Designing a nanobody against a Flavobacterium META domain protein

The target is a META domain-containing protein from Flavobacterium: MKKLIVLFILVLISSCKSGKPAEPQFTKTGALDGNWVLEFVSGGDMQTLYPGNAPTLFVDLKQNRASGKNGCNNYSGPITVVGNRLNFSENMISTKMFCPGEGEKTYMNAIQKVNAFDIGTDGKLVLISGDIVVMRFVKN

The starting nanobody, numbered sequentially like the target, is: QVQLQESGGGLVQAGGSLRLSCAVSGITFSEAVMYWYRQAPGKQRELVAIIASNGRAFYADSAKGRFTISRDNTKNTVYLQMDNLKPEDTAVYYCNASRGSDDYWGQGTQVTVSS

Predicted structure:
């Protein structure tokens, strides 16, 4: 019984380790920190959504918070970062200026879909839901 | 000195398939992040797919499940396999190579999907 359990555990460990997918580029967790400018969001055209200044994201990994502009209002709130996993709090707060168009809603809905990030060799930040690109940012 | 050359575009009926290629020279291809973008008439250029230098792929929602990005570092070439094509996929498709602050664009290849 114990030998079969140990063999089963060893086989599972070996199979998992030997068949592990290619390591993602998430080893750059610290590079997430800082200021980012949005250049792509799922669900709309950037020029139509943000005819003025593009939305921004400031990540503060010391405080586990994100803040920025959502196309109109300032927003802020907690984030959770563990390895490549990233979640924005459901209770993000924002200023309450009236803003015509769909830009603010599109941005705030998009960050709620995010469950992971990647930063490529080009220094660009991709916010992801599974393997769907939800948002992409350039460093400011 | 740096060249990106797209090929494989053309006219196809809805439901059909095309494979785009982009040959890259003048940079260290294995270190580049490769992108496919498209631009339909009267619209802004939009992201279609990303393939990182380590081969990890990401897709715009409109492409997921129909398009597959891949790369061959021995041929310095990125591909976009496009299946189940729809008239709304009609656009000029551009490849983009990005490494650090360097950003290079091809001239584009036309894809036209007739209904």
């Amino acid at each position: 019984m114990k030998k079969l359990i140990v063999l089963f555990i060893l086989v599972l460990i070996s199979s998992c380790k030997s068949g592990k997918p290619a390591e993602p580029q998430f080893t750059k967790t610290g590079a997430l920190d800082g200021n980012w400018v949005l250049e792509f969001v799922s669900g709309g055209d950037m020029q139509t959504l943000y005819p003025g200044n593009a939305p921004t994201l400031f990540v503060d990994l010391k405080q586990n918070r994100a803040s920025g502009k959502n196309g109109c209002n300032n927003y802020s709130g907690p984030i959770t970062v563990v390895g490549n996993r990233l979640n924005f709090s459901e209770n993000m707060i924002s200023t309450k200026m009236f803003c015509p168009g769909e830009g603010e809603k599109t941005y705030m809905n998009a960050i709620q879909k995010v469950n992971a990030f990647d930063i490529g060799t080009d220094g660009k930040l991709v916010l992801i839901s599974g393997d769907i690109v939800v948002m992409r940012f350039v460093k400011n | 000195q740096v060249q990106l050359q797209e090929s494989g575009g053309g006219l196809v009926q809805a439901g059909g398939s095309l494979r785009l290629s982009c040959a890259v020279s003048g940079i260290t291809f294995s270190e580049a992040v490769m992108y496919w973008y498209r631009q339909a008439p009267g619209k802004q250029r939009e992201l279609v797919a990303i393939i990182a230098s380590n081969g990890r792929a990401f897709y715009a929602d409109s492409a997921k499940g129909r398009f597959t990005i891949s790369r061959d570092n021995t041929k310095n070439t990125v591909y976009l396999q496009m299946d189940n094509l729809k008239p709304e996929d009609t656009a000029v498709y551009y490849c983009n190579a990005s490494r650090g602050s360097d950003d290079y664009w091809g001239q584009g290849t036309q894809v036209t999907v007739s209904s």

All structures and outcomes here are computed predictions, untested by experiment.

Problem: What does Y59V do in the binder's CDR2?

Solution: The predicted effect is strongly negative. Tyr59 forms backbone hydrogen bonds with the target's Asp131 and Val133, whereas the variant cannot be placed reliably. Valine keeps the same backbone groups, so the aromatic ring may help hold this segment in position.

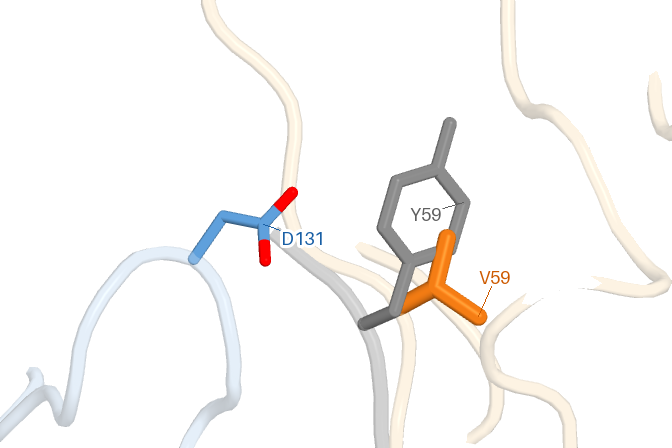
Y59V overlaid on the earlier pose near Asp131, with the old side chain gray, the new one orange and target residues blue. Dashes in these pictures mark polar contacts in a single prediction; the description keeps to bonds found in a majority of the models.

Problem: How does the starting design respond to R56S, also in CDR2?

Solution: There is a large predicted loss, and the binding arrangement becomes uncertain. Arg56 only grazes the target's Phe26, which does not explain so large an effect.

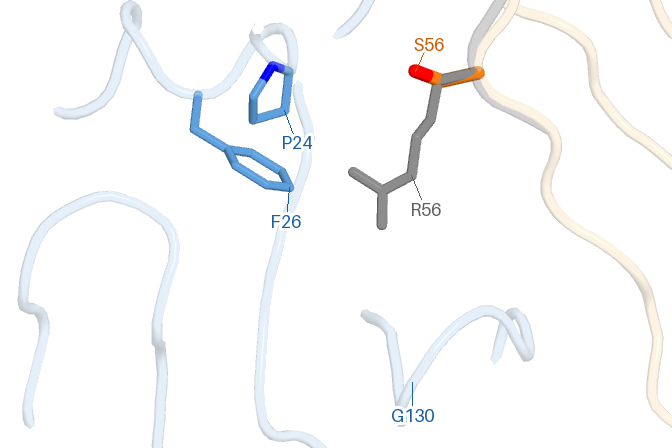
R56S overlaid on the earlier pose near the target's Pro24, Phe26 and Gly130.

Problem: What happens when F58Y adds a hydroxyl to a CDR2 ring?

Solution: Predicted binding is greatly improved, making this the best design so far. Phe58 rests against the target's Asp118, Ile128 and Val133. Tyrosine keeps those contacts, reaches Asp131 and hydrogen-bonds to Asp118, while the binder's Arg56 meets the target's Pro24. A ring with a polar tip seems well suited to a greasy patch bordered by acids.

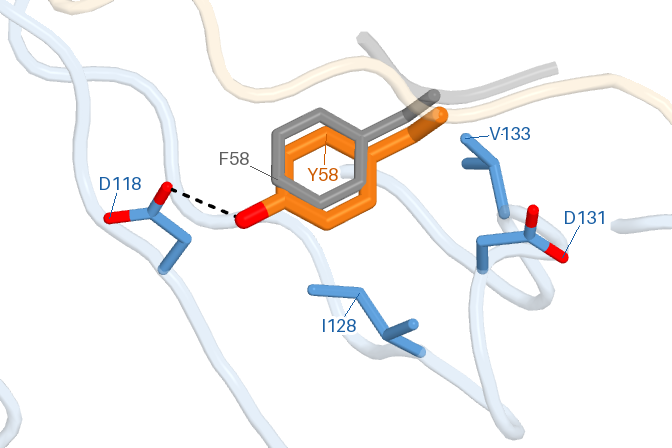
F58Y with the target's Asp118, Ile128, Asp131 and Val133.

Problem: With Tyr58 in place, what does V33T do in CDR1?

Solution: It is expected to reduce affinity. Val33 lies against the target's Gly120 and Asp122. Threonine keeps Asp122 and hydrogen-bonds to Thr121, but leaves Gly120. The binder also loses Arg56's contact with Pro24 and Ser98's hydrogen bond to Asp122. The new bond apparently does not make up for these losses.

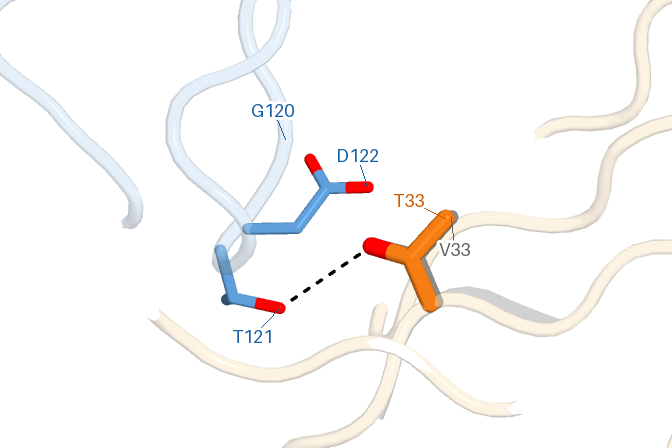
V33T with the target's Gly120, Thr121 and Asp122.

Problem: How does A32L+Y35R+Y58H fare across CDR1 and CDR2?

Solution: The combination is expected to hurt badly, leaving no dependable model of the complex. Ala32 only brushes the target's Thr121, but Tyr35 hydrogen-bonds to Asp122 and leans on Arg136, and Tyr58 bonds to Asp118. Putting arginine beside the target's Arg136 could cause repulsion, though no single change can be blamed.

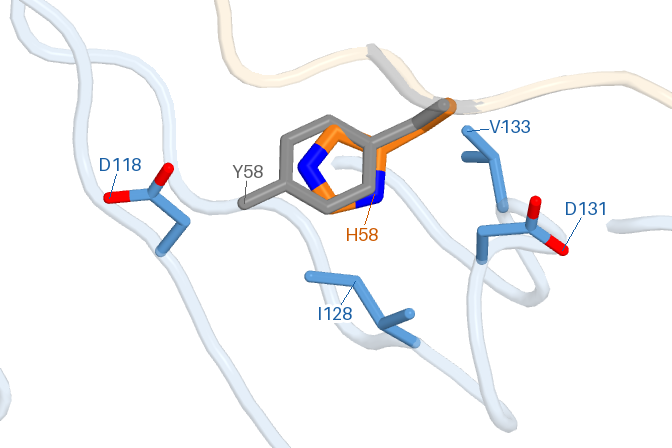
Y58H overlaid on the earlier pose near the target's Asp118, Ile128, Asp131 and Val133.

Problem: What about A32V+I50P+S98T, with a change in each CDR?

Solution: Predicted binding is sharply reduced, and the binder finds no clear position. Beforehand, Ala32 skims the target's Thr121, Ile50 touches Val133 and Ser98 hydrogen-bonds to Asp122. Proline may distort the strand and the branched side chains may crowd their neighbors, but this step cannot separate those effects.

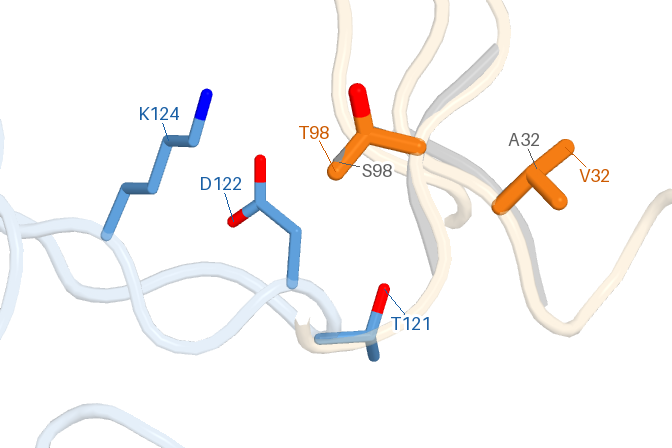
S98T and A32V overlaid on the earlier pose near the target's Thr121, Asp122 and Lys124.

Problem: What follows from placing a ring in CDR1 with V33H?

Solution: A large predicted loss follows, with the docking left unresolved. Val33 fits against the target's Gly120 and Asp122. Taken with the threonine result, this suggests that the spot prefers a compact, nonpolar side chain.

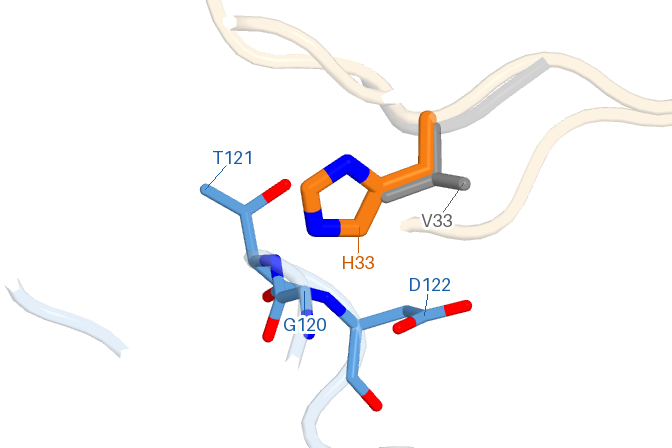
V33H overlaid on the earlier pose near the target's Gly120, Thr121 and Asp122.

Problem: What is the effect of S98Q in CDR3?

Solution: The predicted effect is very negative. Ser98 touches and hydrogen-bonds to the target's Asp122, while the glutamine variant has no trustworthy placement. Glutamine can also donate hydrogen bonds, so its extra length is the likelier difficulty.

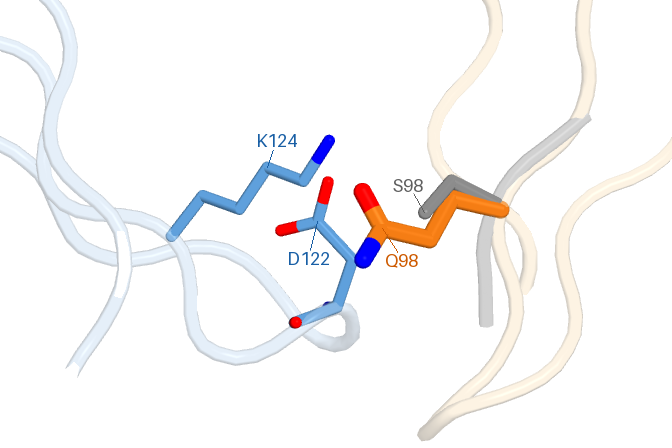
S98Q overlaid on the earlier pose near the target's Asp122 and Lys124.

Problem: How does T28I+N54S+S98A compare with the best design so far?

Solution: It is expected to enhance affinity, and all three changes carry forward. Position 28 has no lasting target contact either way, and Ser54 gives up Asn54's faint touch on the target's Pro24 and Phe26. Ala98 stays against Asp122 without serine's hydrogen bond. The binder's Val33 gains Thr121, while Arg56 loses Pro24 and Tyr58 loses Asp131. These contacts do not clearly explain the gain, and no one change earns the credit.

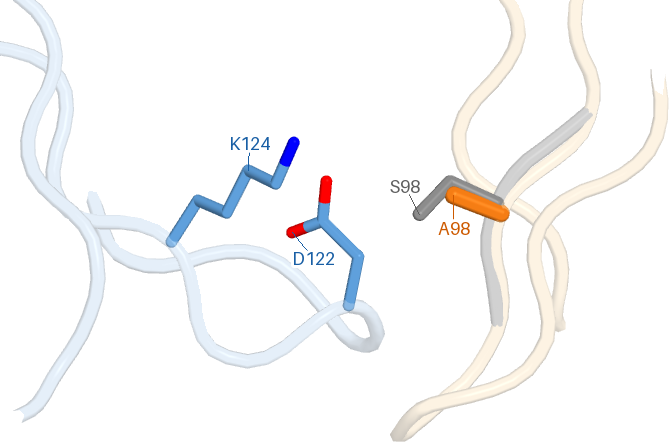
S98A with the target's Asp122 and Lys124.

Problem: What comes of removing a CDR1 charge with E31Q?

Solution: Predicted binding is reduced. Both residues hydrogen-bond through their backbone to the target's Thr121, but the binder's Ala98 loses contact with Asp122. The effect may be indirect, through a small shift of the loops.

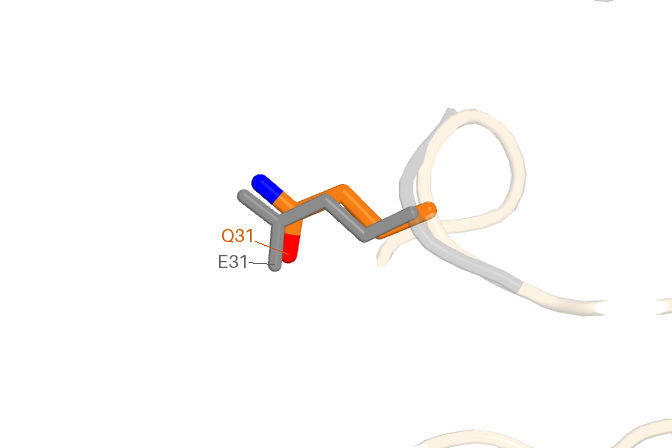
E31Q, with no target residue near enough to be drawn.

Problem: And what of adding a CDR3 charge with G100R?

Solution: This change is expected to hurt. Arginine preserves Gly100's backbone hydrogen bond with the target's Thr121, so the contacts offer no explanation. Glycine's flexibility or small size may suit this loop.

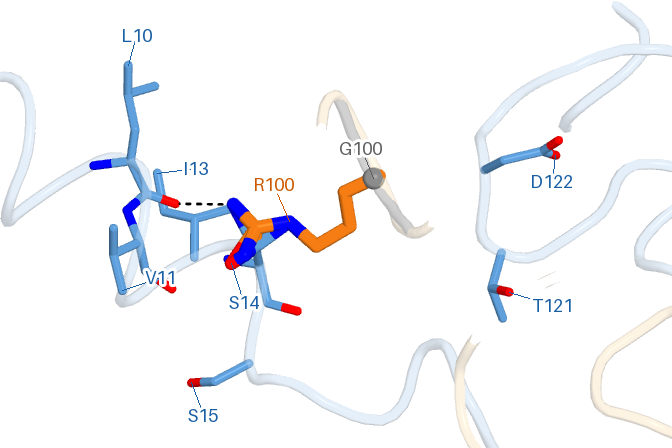
G100R, with the old binder overlaid on the new pose, near the target's Thr121, Asp122 and residues between Leu10 and Ser15.

Problem: What does I50G do at the start of CDR2?

Solution: It brings a large predicted loss. Ile50 rests on the target's Val133, whereas glycine makes no stable contact. The binder shifts, and its Ala98 leaves Asp122. Isoleucine probably supplies nonpolar bulk that keeps the interface seated, which neither glycine nor the earlier proline would reproduce.

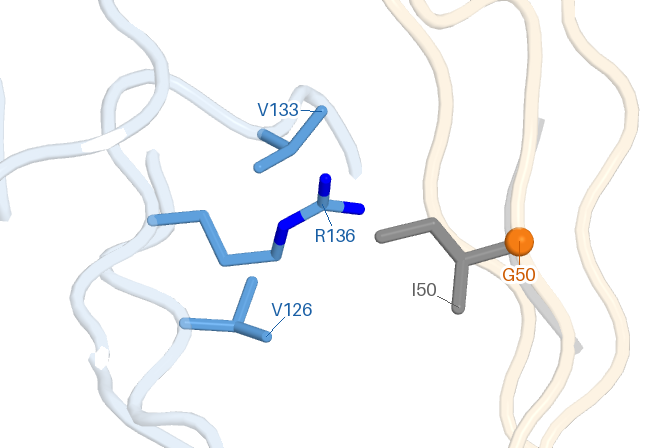
I50G with the target's Val126, Val133 and Arg136.

Problem: How does the design take A52L in CDR2?

Solution: The predicted effect is positive, and Leu52 joins the best design so far. Ala52 hardly reaches the target's Asp118, but leucine settles against both Asp118 and Gly120, and the binder's Tyr58 regains Asp131. The longer side chain seems to fill space left open beside the target's glycine.

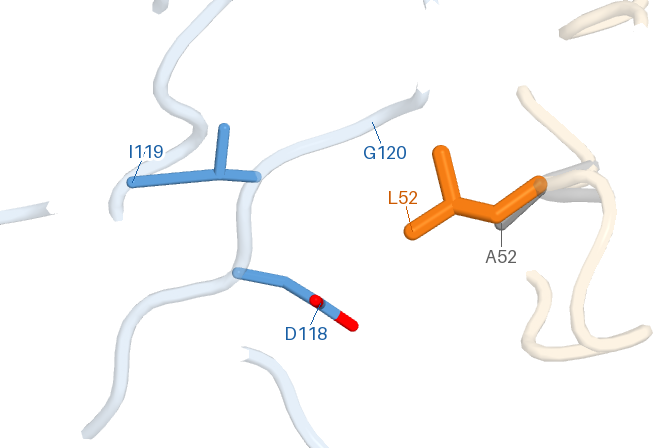
A52L with the target's Asp118, Ile119 and Gly120.

Problem: What results from R56T+Y58F+Y59H, all in CDR2?

Solution: Predicted binding is greatly reduced, with no reliable arrangement of the pair. In the best design so far, Arg56 forms a salt bridge with the target's Asp118, hydrogen-bonds to the Gln25 backbone and lies against Phe26. Tyr58 also bonds to Asp118, and Tyr59 pairs with the backbone of Asp131 and Val133. Each position has fared poorly without its present residue, so all three changes may contribute.

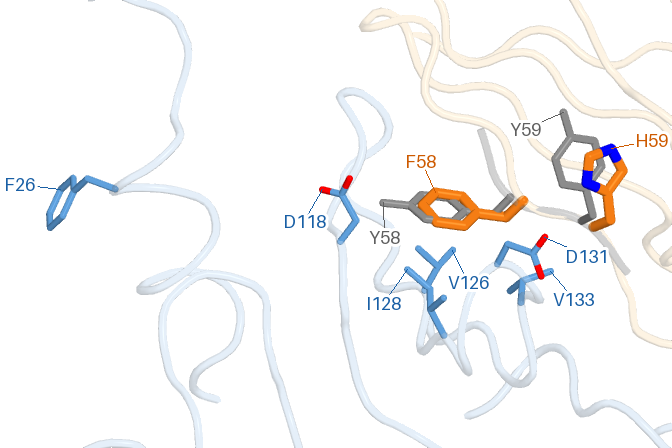
Y58F and Y59H with the target's Phe26, Asp118, Val126, Ile128, Asp131 and Val133.

Problem: What does V33H+Y35K+A98Y do across CDR1 and CDR3?

Solution: It is expected to reduce affinity severely, and the binder's position is left in doubt. All three original residues meet the target's Asp122, with Val33 also touching Gly120 and Thr121, and Tyr35 touching Arg136. V33H alone already gave a large predicted loss, so the roles of lysine and tyrosine remain unclear.

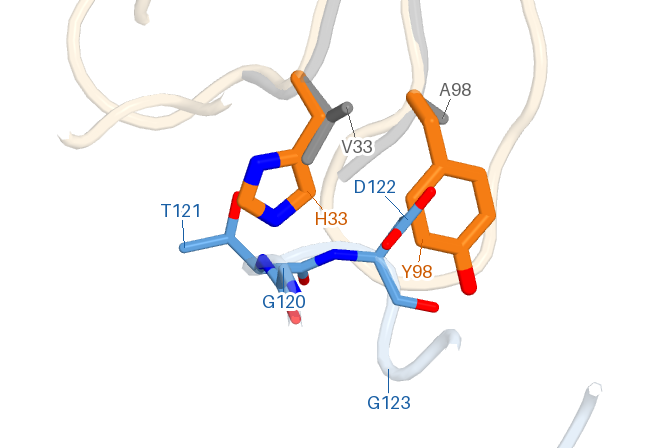
V33H and A98Y overlaid on the earlier pose near the target's Gly120, Thr121, Asp122 and Gly123.

The best design overall carries T28I+A52L+N54S+F58Y+S98A, with a confidently modelled interface and a large predicted gain over the start. Its sequence is: QVQLQESGGGLVQAGGSLRLSCAVSGIIFSEAVMYWYRQAPGKQRELVAIILSSGRAYYADSAKGRFTISRDNTKNTVYLQMDNLKPEDTAVYYCNAARGSDDYWGQGTQVTVSS

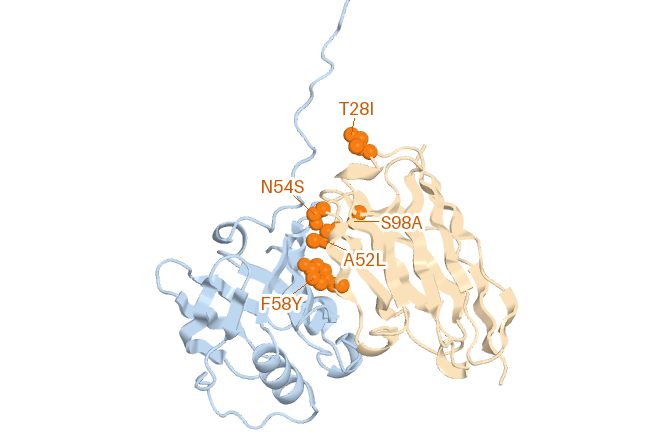
The final complex, with the target pale blue, the binder pale orange and side chains that differ from the start as orange spheres.

The predictions favor a binder that meets the target's Asp118 with the hydroxyl of Tyr58, the positive charge of Arg56 and the nonpolar bulk of Leu52. Around the target's Val133, they favor hydrophobic Ile50 and aromatic Tyr59, whose backbone pairs with the target's. The binder's framework adds Leu47 against Phe40 and Val133, Lys64 in a salt bridge with Asp131, and Tyr37 bonded to Arg136, though these positions were never varied.

Along the target's Gly120 to Asp122, the predictions favor compact Val33, a small residue at binder position 98, and Glu31 and Gly100 making backbone bonds to Thr121. Tyr35 spans the target's Asp122 and Arg136 and is replaced only alongside other changes. The changes to avoid are polar or bulky residues at 33, large ones at 98, glutamine at 31, arginine at 100, and stripping the side chain back at 50, 56 or 59.